Nanobody replacements against a Ruminococcus DUF2383 domain-containing protein

The surface that the binder covers is mostly helical, with nonpolar side chains and small residues lying among lysines and other polar groups. It belongs to a DUF2383 domain-containing protein from Ruminococcus, and the sequence used may be one domain of that protein. The binder is a nanobody (VHH) of 113 residues.

Target sequence: MTSQEQHVLDEFYKNAVMGADATSTILPKADHPDLRQELCKQLEFYQSRKEEIRSQMQQAHVQPVQQSDMAKFWANANIQLHCLGGASANEIAKLMLKGTNTGVVQLTEVLHNSPDISDQLKRQGKAFVRHEEAYMERLKAYL

Starting nanobody: QVQLQESGGGLVQPGGSLRLSCAASGTIDSLIAAGWYRQAPGKERELVASIYLRGLTEYAESVEGRFTISRDNVKNTLYLQMNSLKPEDTAMYYCRDQLYGSWGQGTQVTVSS

Backbone model:
């Protein structure tokens, strides 16, 4: 694995971690059942991406970025799910759209700046971007 | 609901610094999207700085480079570090939780010689 490829995987991993942290933080505040289901599915997506990327790094004998903040946020989300609610679906969608768009920009930029990476990594990053864009379209239904 | 309490305002000379604090009560994650606003006499309340999910921050053009918003998740406290203060920064400063729309009572900042 080249140092550019390590950097790209590291950026993919950071994006998945930040997405998981954001989603798990907002999830207990969602009262709207359809929106909450969407947030749960998106959290599973980020967790799956994290595990995929961690496995790729271990196969290449590269250490992944630390995840300590993730465990804290997930525990808090689970504890407070029944106690918090009351945030409007509109406000939640605005916040998640803003955050997810930031992630799309970061992923797109790292792909454009890394032309010499493997075709597998390019496809992986593009698939990640497409998933995020589709998620953003579904979030617009709550605006 | 979230209760917000600002502190750290005061009188300072031009070029000085202040650090505002906003303590939230309620849940630990009530300040996950929050901001500082200010209102000078006779003017409308204006956004000064915001912090969002994924650590994204935004600043009013008039304060960019001089002010820094931050958050301490352990203390459930939002901060505004204000450097290179100018007389036009004189205002009542308010903390707002963007998710619930709750406001604090405000803390006065006065910049004068």
């Amino acid at each position: 694995m080249t140092s550019q490829e390590q950097h790209v995987l590291d950026e993919f991993y950071k994006n998945a971690v930040m997405g998981a942290d954001a989603t798990s933080t907002i999830l207990p505040k969602a009262d709207h059942p359809d929106l909450r289901q969407e947030l749960c599915k998106q959290l599973e997506f980020y967790q799956s991406r994290k595990e995929e990327i961690r496995s790729q790094m271990q196969q290449a004998h590269v250490q992944p970025v630390q995840q300590s903040d993730m465990a804290k946020f997930w525990a808090n989300a689970n504890i407070q799910l029944h106690c918090l609610g009351g945030a409007s679906a509109n406000e939640i969608a605005k916040l998640m759209l803003k955050g997810t768009n930031t992630g799309v920009v970061q992923l797109t930029e790292v792909l454009h700046n890394s032309p010499d990476i493997s075709d597998q990594l390019k496809r992986q990053g593009k698939a990640f971007v497409r998933h995020e864009e589709a998620y953003m379209e579904r979030l617009k239904a709550y605006l | 609901q979230v209760q917000l309490q600002e502190s750290g305002g005061g009188l300072v000379q031009p070029g000085g610094s202040l650090r505002l604090s906003c303590a939230a009560s309620g849940t630990i994650d009530s300040l996950i999207a929050a901001g500082w606003y200010r209102q000078a006499p006779g003017k409308e309340r204006e956004l000064v700085a915001s912090i969002y999910l994924r650590g994204l921050t935004e600043y009013a053009e008039s304060v960019e480079g001089r002010f820094t918003i931050s958050r301490d998740n352990v203390k459930n406290t939002l901060y505004l570090q204000m450097n290179s203060l100018k007389p036009e920064d004189t205002a009542m400063y308010y903390c707002r939780d963007q998710l619930y729309g709750s406001w604090g009572q405000g803390t006065q900042v006065t910049v004068s010689s």

All structures and outcomes here are computed from models of the interface, not measured. Numbering runs sequentially along each chain and follows no antibody scheme. Each trial makes replacements in the template, the best design so far, and is compared with it.

Trial 1 changes Ser30 to Gly in CDR1 and Tyr100 to Ile in CDR3. Ser30 only grazes target Lys29, while Tyr100 rests on target Ala87. The variant is far inferior by the score and cannot be placed reliably on the target. A looser CDR1 or the missing aromatic ring could be responsible, but the trial does not separate them.

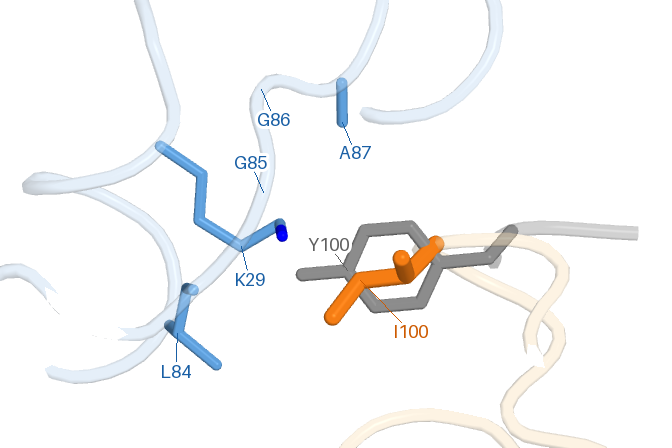
Tyr100 to Ile, with the old side chain in gray, the new one in orange, and target residues including Lys29, Leu84 and Ala87 in blue. The close-ups each come from a single predicted structure, whose polar contacts are dashed; the discussion ignores those that don't recur across predictions.

Trial 2 changes Tyr52 to Trp in CDR2 and Gln98 to Met in CDR3. Tyr52 lies against target Lys98, and Gln98 makes marginal contact with target Glu91. The calculation strongly disfavors the pair. No dependable binding geometry emerges, so the contacts offer no explanation, and the starting design remains the template.

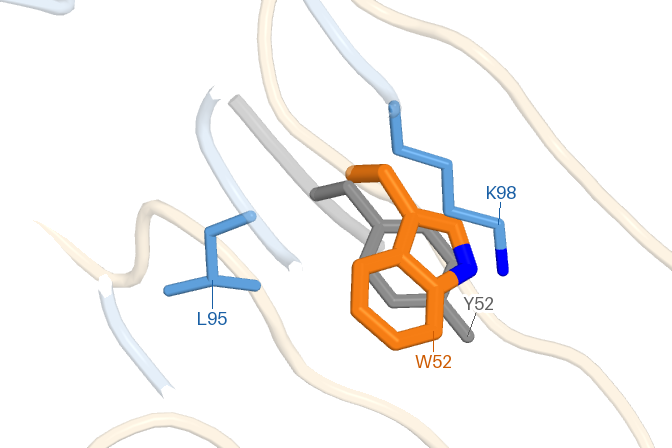
Tyr52 to Trp beside target Leu95 and Lys98.

Trial 3 changes Leu53 to Trp in CDR2, where the leucine touches target Ala22 and Leu95. The result is a large predicted gain, and this variant becomes the template.

Trp53 lies against target Met18, Gly19, Ala22, Met96, Gly99 and Thr100, and hydrogen bonds to the backbone of Leu95. The two glycines probably leave a hollow between helices that the broad indole fills better than leucine. The binder also shifts: its Ile32 reaches target Ala22, and its Arg54 hydrogen bonds to target Asn15 in place of Tyr46. Target Lys29 loses its salt bridge with binder Asp29 and its contact with Ile32.

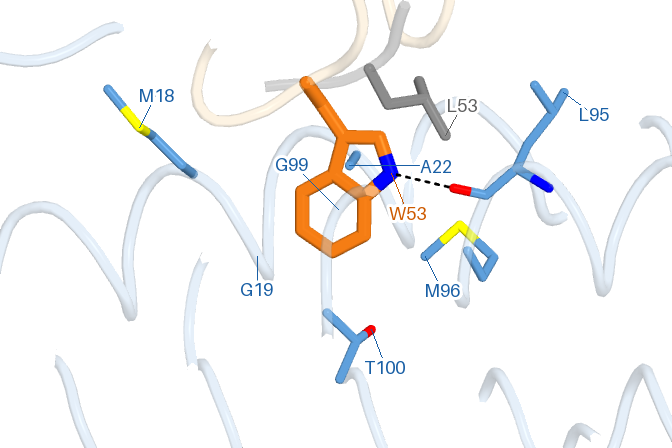
Leu53 to Trp among target Met18, Gly19, Ala22, Leu95, Met96, Gly99 and Thr100.

Trial 4 changes Arg54 to Asn in CDR2. On the target, the arginine runs along Asn15, Met18, Thr102 and Gly103, hydrogen bonds to Asn15 and the Gly99 backbone, and forms a salt bridge with Glu132. Its own backbone bonds to target Gln106. The variant is expected to be a much weaker binder, and its position on the target is uncertain. Asparagine is polar but short and neutral, so it probably cannot span this network.

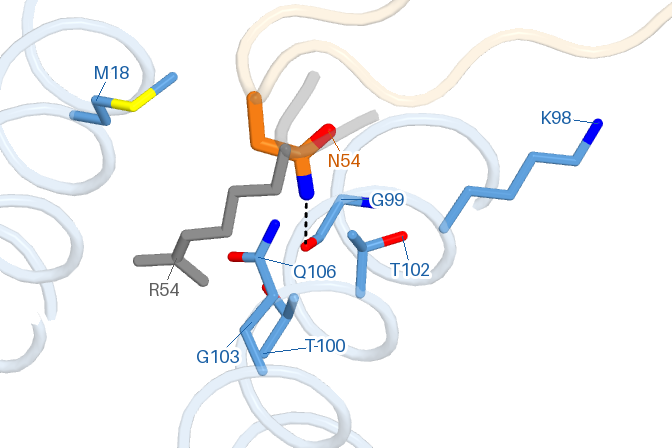
Arg54 to Asn near target Met18, Gly99, Thr102, Gly103 and Gln106.

Trial 5 combines Trp53 to Val with Arg54 to Met. The tryptophan sits between target Gly19 and Gly99, and the arginine engages target Asn15 and Glu132. A large predicted loss follows, with no trustworthy model of the complex. Valine gives up bulk, while methionine keeps some length but no charge, and either could contribute.

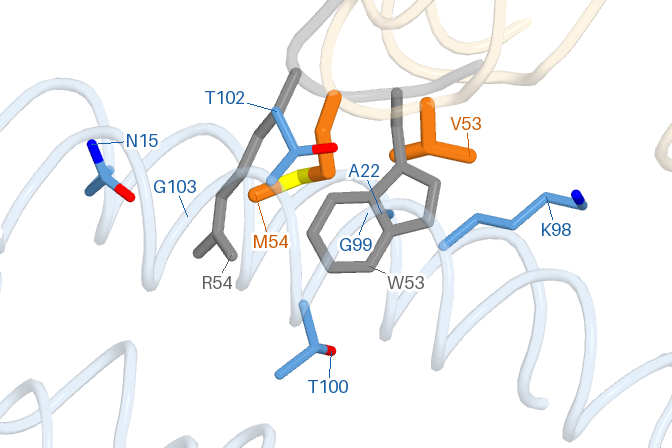
Arg54 to Met and Trp53 to Val, overlaid on the template's pose, near target Asn15, Ala22, Gly99 and Thr102.

Trial 6 makes the Trp53 to Val replacement alone, at the residue that spans target Met18, Ala22 and Met96. It is far inferior by the score, and the binder again finds no clear placement. Valine is thus costly even with Arg54 present, probably because it neither fills the hollow nor offers a side-chain hydrogen bond.

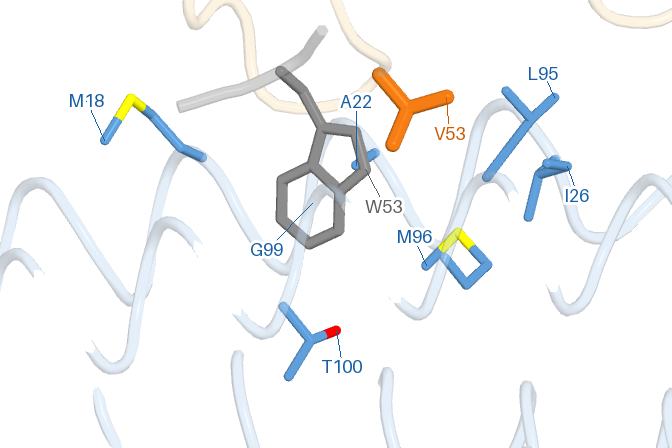
Trp53 to Val with target Met18, Ala22, Leu95, Met96 and Gly99.

Trial 7 changes Arg54 to Tyr and Tyr100 to Ile. Arg54 pairs with target Glu132, and in this template Tyr100 leans on target Lys29 and hydrogen bonds to the Thr25 backbone. The pair is heavily disfavored by the calculation, and the bound arrangement is unresolved. Losing the charge at one position and the hydroxyl at the other may weaken both loops' hold.

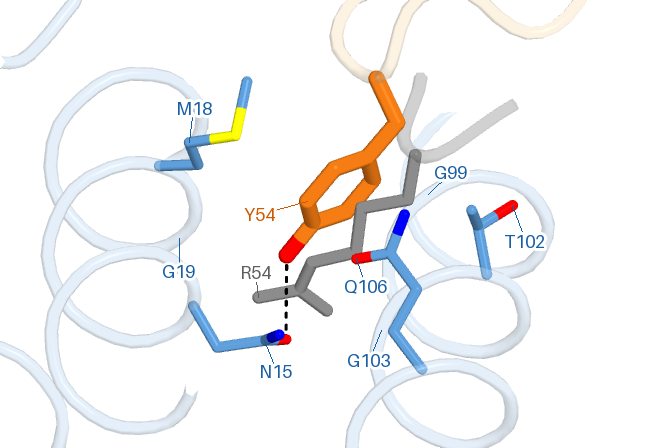
Arg54 to Tyr near target Asn15, Met18, Gly99 and Gln106.

Trial 8 changes Ile32 to Val in CDR1 and Leu99 to Phe in CDR3. Ile32 contacts target Ala22, Thr25 and Leu95, and Leu99 contacts target Ile26 and Lys29. The variant is superior by the score, and both replacements join Trp53 in the template.

Val32 keeps the isoleucine's partners and adds target Ile26. Phe99 keeps the leucine's partners, extends to target Ala87, Ile92 and Leu95, and hydrogen bonds through its backbone to Lys29. The binder shifts, bringing Trp53 against target Leu95. Fuller coverage of this nonpolar patch is the likely benefit, though neither replacement can be credited alone.

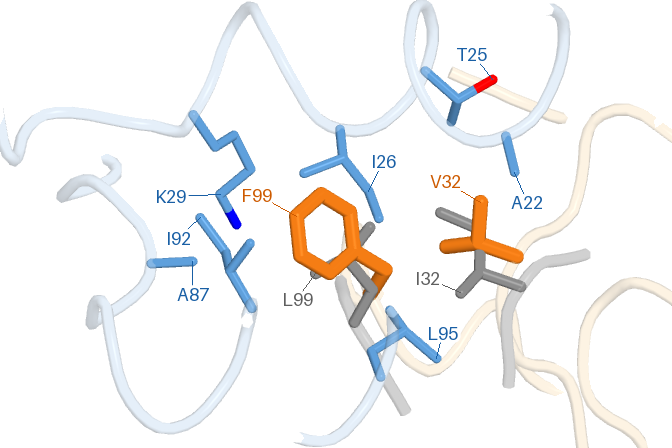
Leu99 to Phe and Ile32 to Val with target Ala22, Thr25, Ile26, Lys29, Ala87, Ile92 and Leu95.

Trial 9 changes Phe99 to Tyr and Tyr100 to Phe, moving a hydroxyl between neighboring rings. Phe99 covers the patch around target Ile26 and Ile92, while Tyr100 touches target Thr25 and Lys29 and bonds to the Thr25 backbone. The outcome is a large predicted loss.

In the shifted complex, Tyr99 retains only target Leu95. Phe100 lies against target Ile26, Lys29 and Ala87 without the hydrogen bond, and Trp53 no longer rests against target Leu95. A hydroxyl may be unwelcome in the nonpolar patch and useful at position 100, but the two effects are not separated.

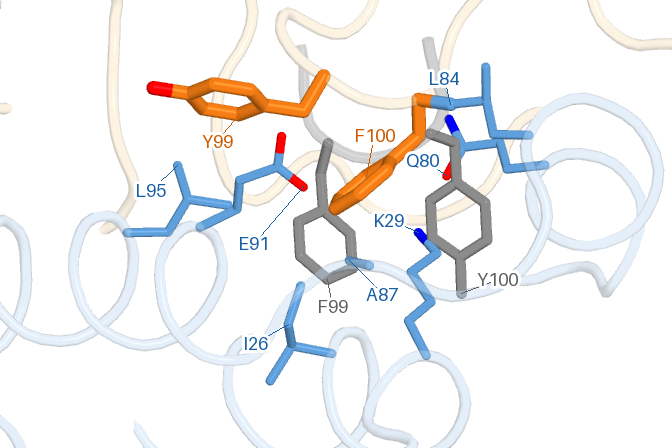
Phe99 to Tyr and Tyr100 to Phe, with the old binder overlaid on the new pose, near target Ile26, Lys29, Ala87 and Leu95.

Trial 10 changes Glu58 to Leu in CDR2 and Tyr100 to Phe. Glu58 forms a salt bridge with target Lys98, and Tyr100 bonds to the backbone of target Thr25. This variant is expected to be a far weaker binder, and its docking is unreliable. Neither new side chain can make the old polar interaction, which plausibly explains the combined result.

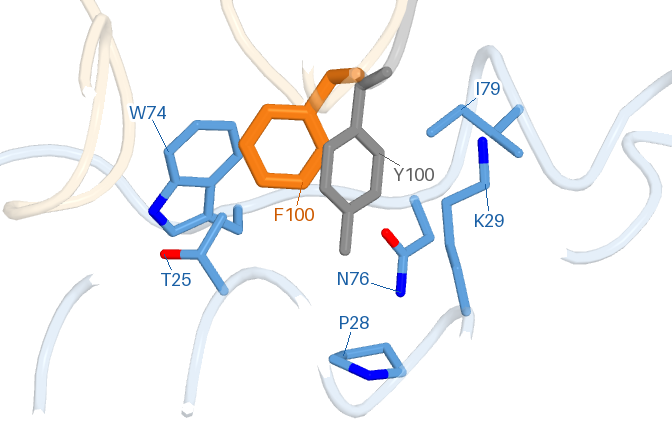
Tyr100 to Phe, overlaid on the template's pose, near target Thr25, Pro28, Lys29 and Trp74.

Trial 11 changes Tyr52 to Lys and Phe99 to Thr. Tyr52 lies across target Leu95 and Lys98, and Phe99 meets target Ile26, Lys29, Ala87, Ile92 and Leu95. The calculation strongly disfavors the variant and yields no settled complex. The new lysine may be repelled by target Lys98, and threonine is probably too small and polar to stand in for the ring.

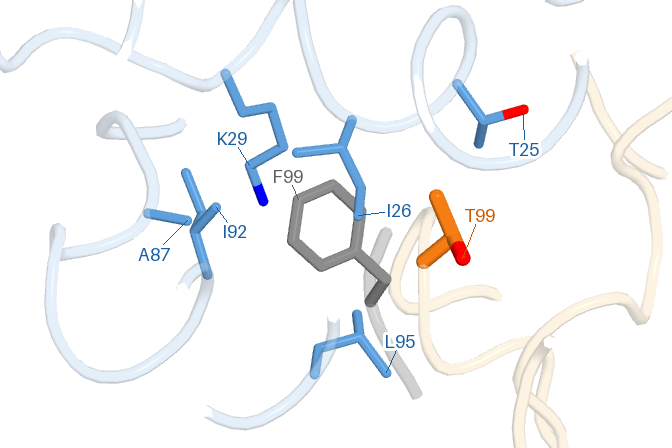
Phe99 to Thr, overlaid on the template's pose, among target Ile26, Lys29, Ala87, Ile92 and Leu95.

Trial 12 changes Leu31 to Asn in CDR1 and Trp53 to Phe. Leu31 has no consistent target contact, whereas Trp53 fills the hollow and bonds to the backbone of target Leu95. The pair is far inferior by the score.

Asn31 brushes target Asp21, and Phe53 reaches only target Ala22, Met96 and Gly99, with no hydrogen bond. As the binder shifts, Tyr52 gains a hydrogen bond to target Lys98, but CDR3 loses its bonds to target Lys29 and Thr25 and its contact with Ile92. The smaller ring is the likelier cause, although an effect of Asn31 cannot be excluded.

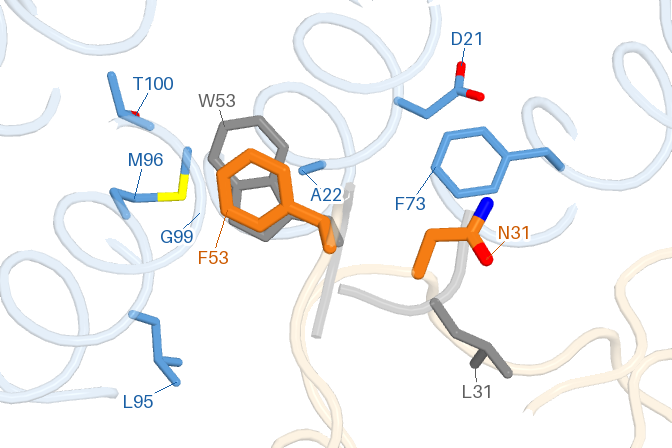
Trp53 to Phe and Leu31 to Asn with target Asp21, Ala22, Leu95, Met96 and Gly99.

Trial 13 changes Arg54 to Leu, at the residue linking target Asn15, Gly99 and Glu132. The predicted loss is large, and the model cannot say where the binder sits. Leucine could offer nonpolar contact to target Met18, but that apparently cannot substitute for the arginine's reach, charge and hydrogen bonds.

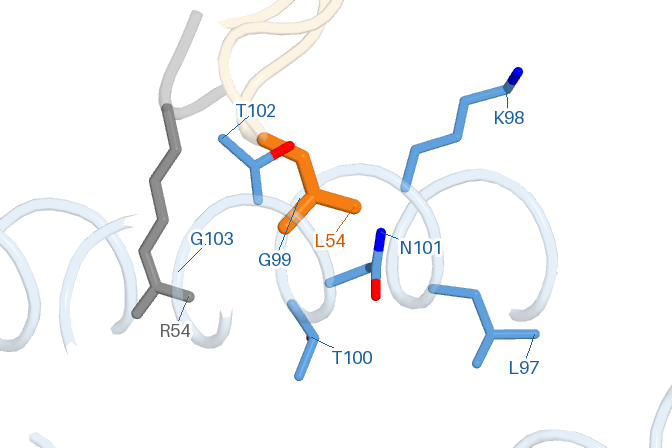
Arg54 to Leu, overlaid on the template's pose, beside target Lys98, Gly99, Thr102 and Gly103.

Trial 14 changes Arg54 to Lys. The arginine's polar partners include target Glu132 and the backbones of target Asn15 and Gly99. The variant is expected to be a weaker binder, though the drop is smaller than with asparagine or leucine.

Lys54 follows the same surface and keeps the hydrogen bonds to the side chains of target Asn15 and Gln106. It loses the salt bridge and the bonds to the target backbone. A long cationic side chain seems to preserve the placement, while the full network probably needs arginine's branched guanidinium group.

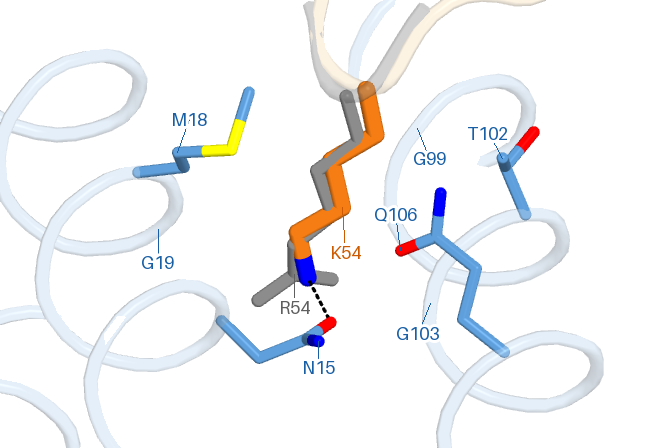
Arg54 to Lys near target Asn15, Met18, Gly99, Thr102, Gly103 and Gln106.

Trial 15 changes Leu56 to Ile in CDR2 and Phe99 to Trp. Leu56 touches target Lys98, and Phe99 occupies the patch around target Ile26 and Ile92. The variant is disfavored by the calculation, so the template stands.

Ile56 adds target Thr102, and Trp99 keeps all the phenylalanine's contacts. However, the binder shifts, and Arg54 loses its links to target Gln106 and Glu132. The cost may therefore arise away from the replaced residues, with either one driving the movement.

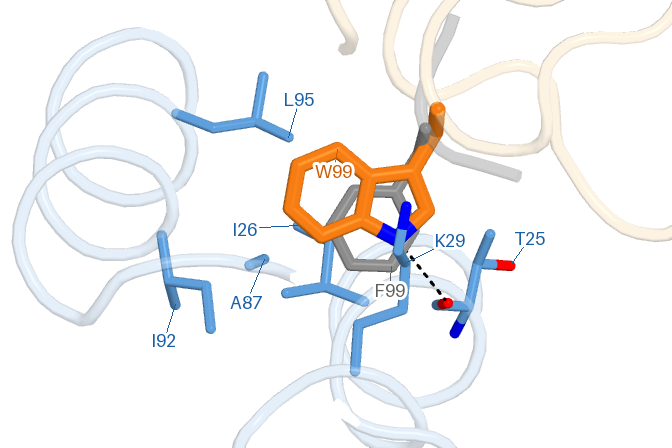
Phe99 to Trp among target Ile26, Lys29, Ala87, Ile92 and Leu95.

Trial 16 changes Arg54 to Tyr and Tyr100 to Gly. Arg54 engages target Asn15 and Glu132, and Tyr100 engages target Thr25 and Lys29. The result is a large predicted loss, without a credible bound structure. Tyrosine cannot supply the salt bridge and glycine removes a whole ring, so both may matter.

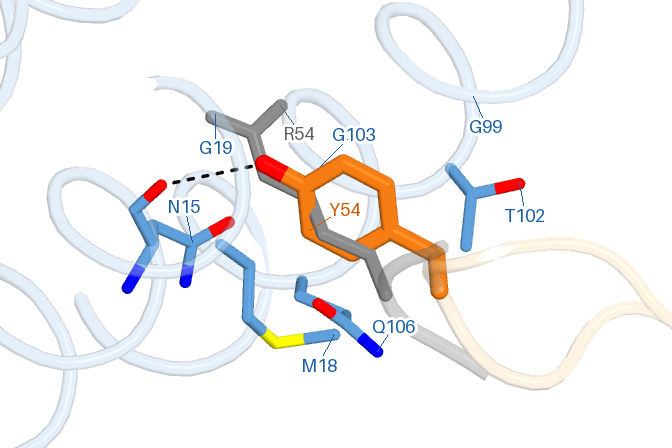
Arg54 to Tyr beside target Asn15, Met18, Gly99, Thr102 and Gln106.

The best design overall is the template from trial 8, carrying Ile32 to Val, Leu53 to Trp and Leu99 to Phe. It is far superior to the start by the score, and its interface is predicted with confidence.

Final nanobody: QVQLQESGGGLVQPGGSLRLSCAASGTIDSLVAAGWYRQAPGKERELVASIYWRGLTEYAESVEGRFTISRDNVKNTLYLQMNSLKPEDTAMYYCRDQFYGSWGQGTQVTVSS

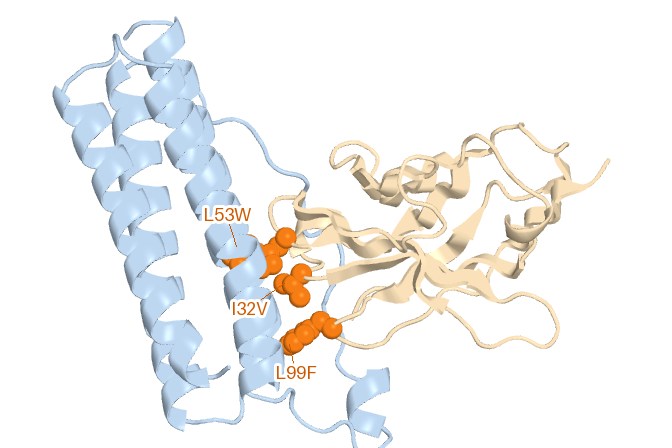
The whole final complex, with the target in pale blue, the binder in pale orange, and the side chains that differ from the start as orange spheres.

The predictions favor a binder anchored by CDR2 positions 53 and 54, the two tested by single replacements. Position 53 does best with tryptophan, a broad ring that fills the space by target Gly19 and Gly99 and donates a hydrogen bond to the backbone. Position 54 does best with arginine, which joins target Asn15, the Gly99 backbone and Glu132. Even lysine falls short there.

Support for the other positions comes from paired replacements and is less direct. The calculation favors Val32 with Phe99, a compact aliphatic residue and a nonpolar ring, over the target patch formed by Ile26, Ile92 and Leu95. It also favors keeping Tyr100 for its bond to target Thr25, and Tyr52, Leu56 and the acidic Glu58 around target Lys98. The changes to avoid, by these predictions, are smaller side chains at 53 and neutral ones at 54, and probably also polar groups at 99, loss of the hydroxyl at 100, and shifts that pull Arg54 from its partners.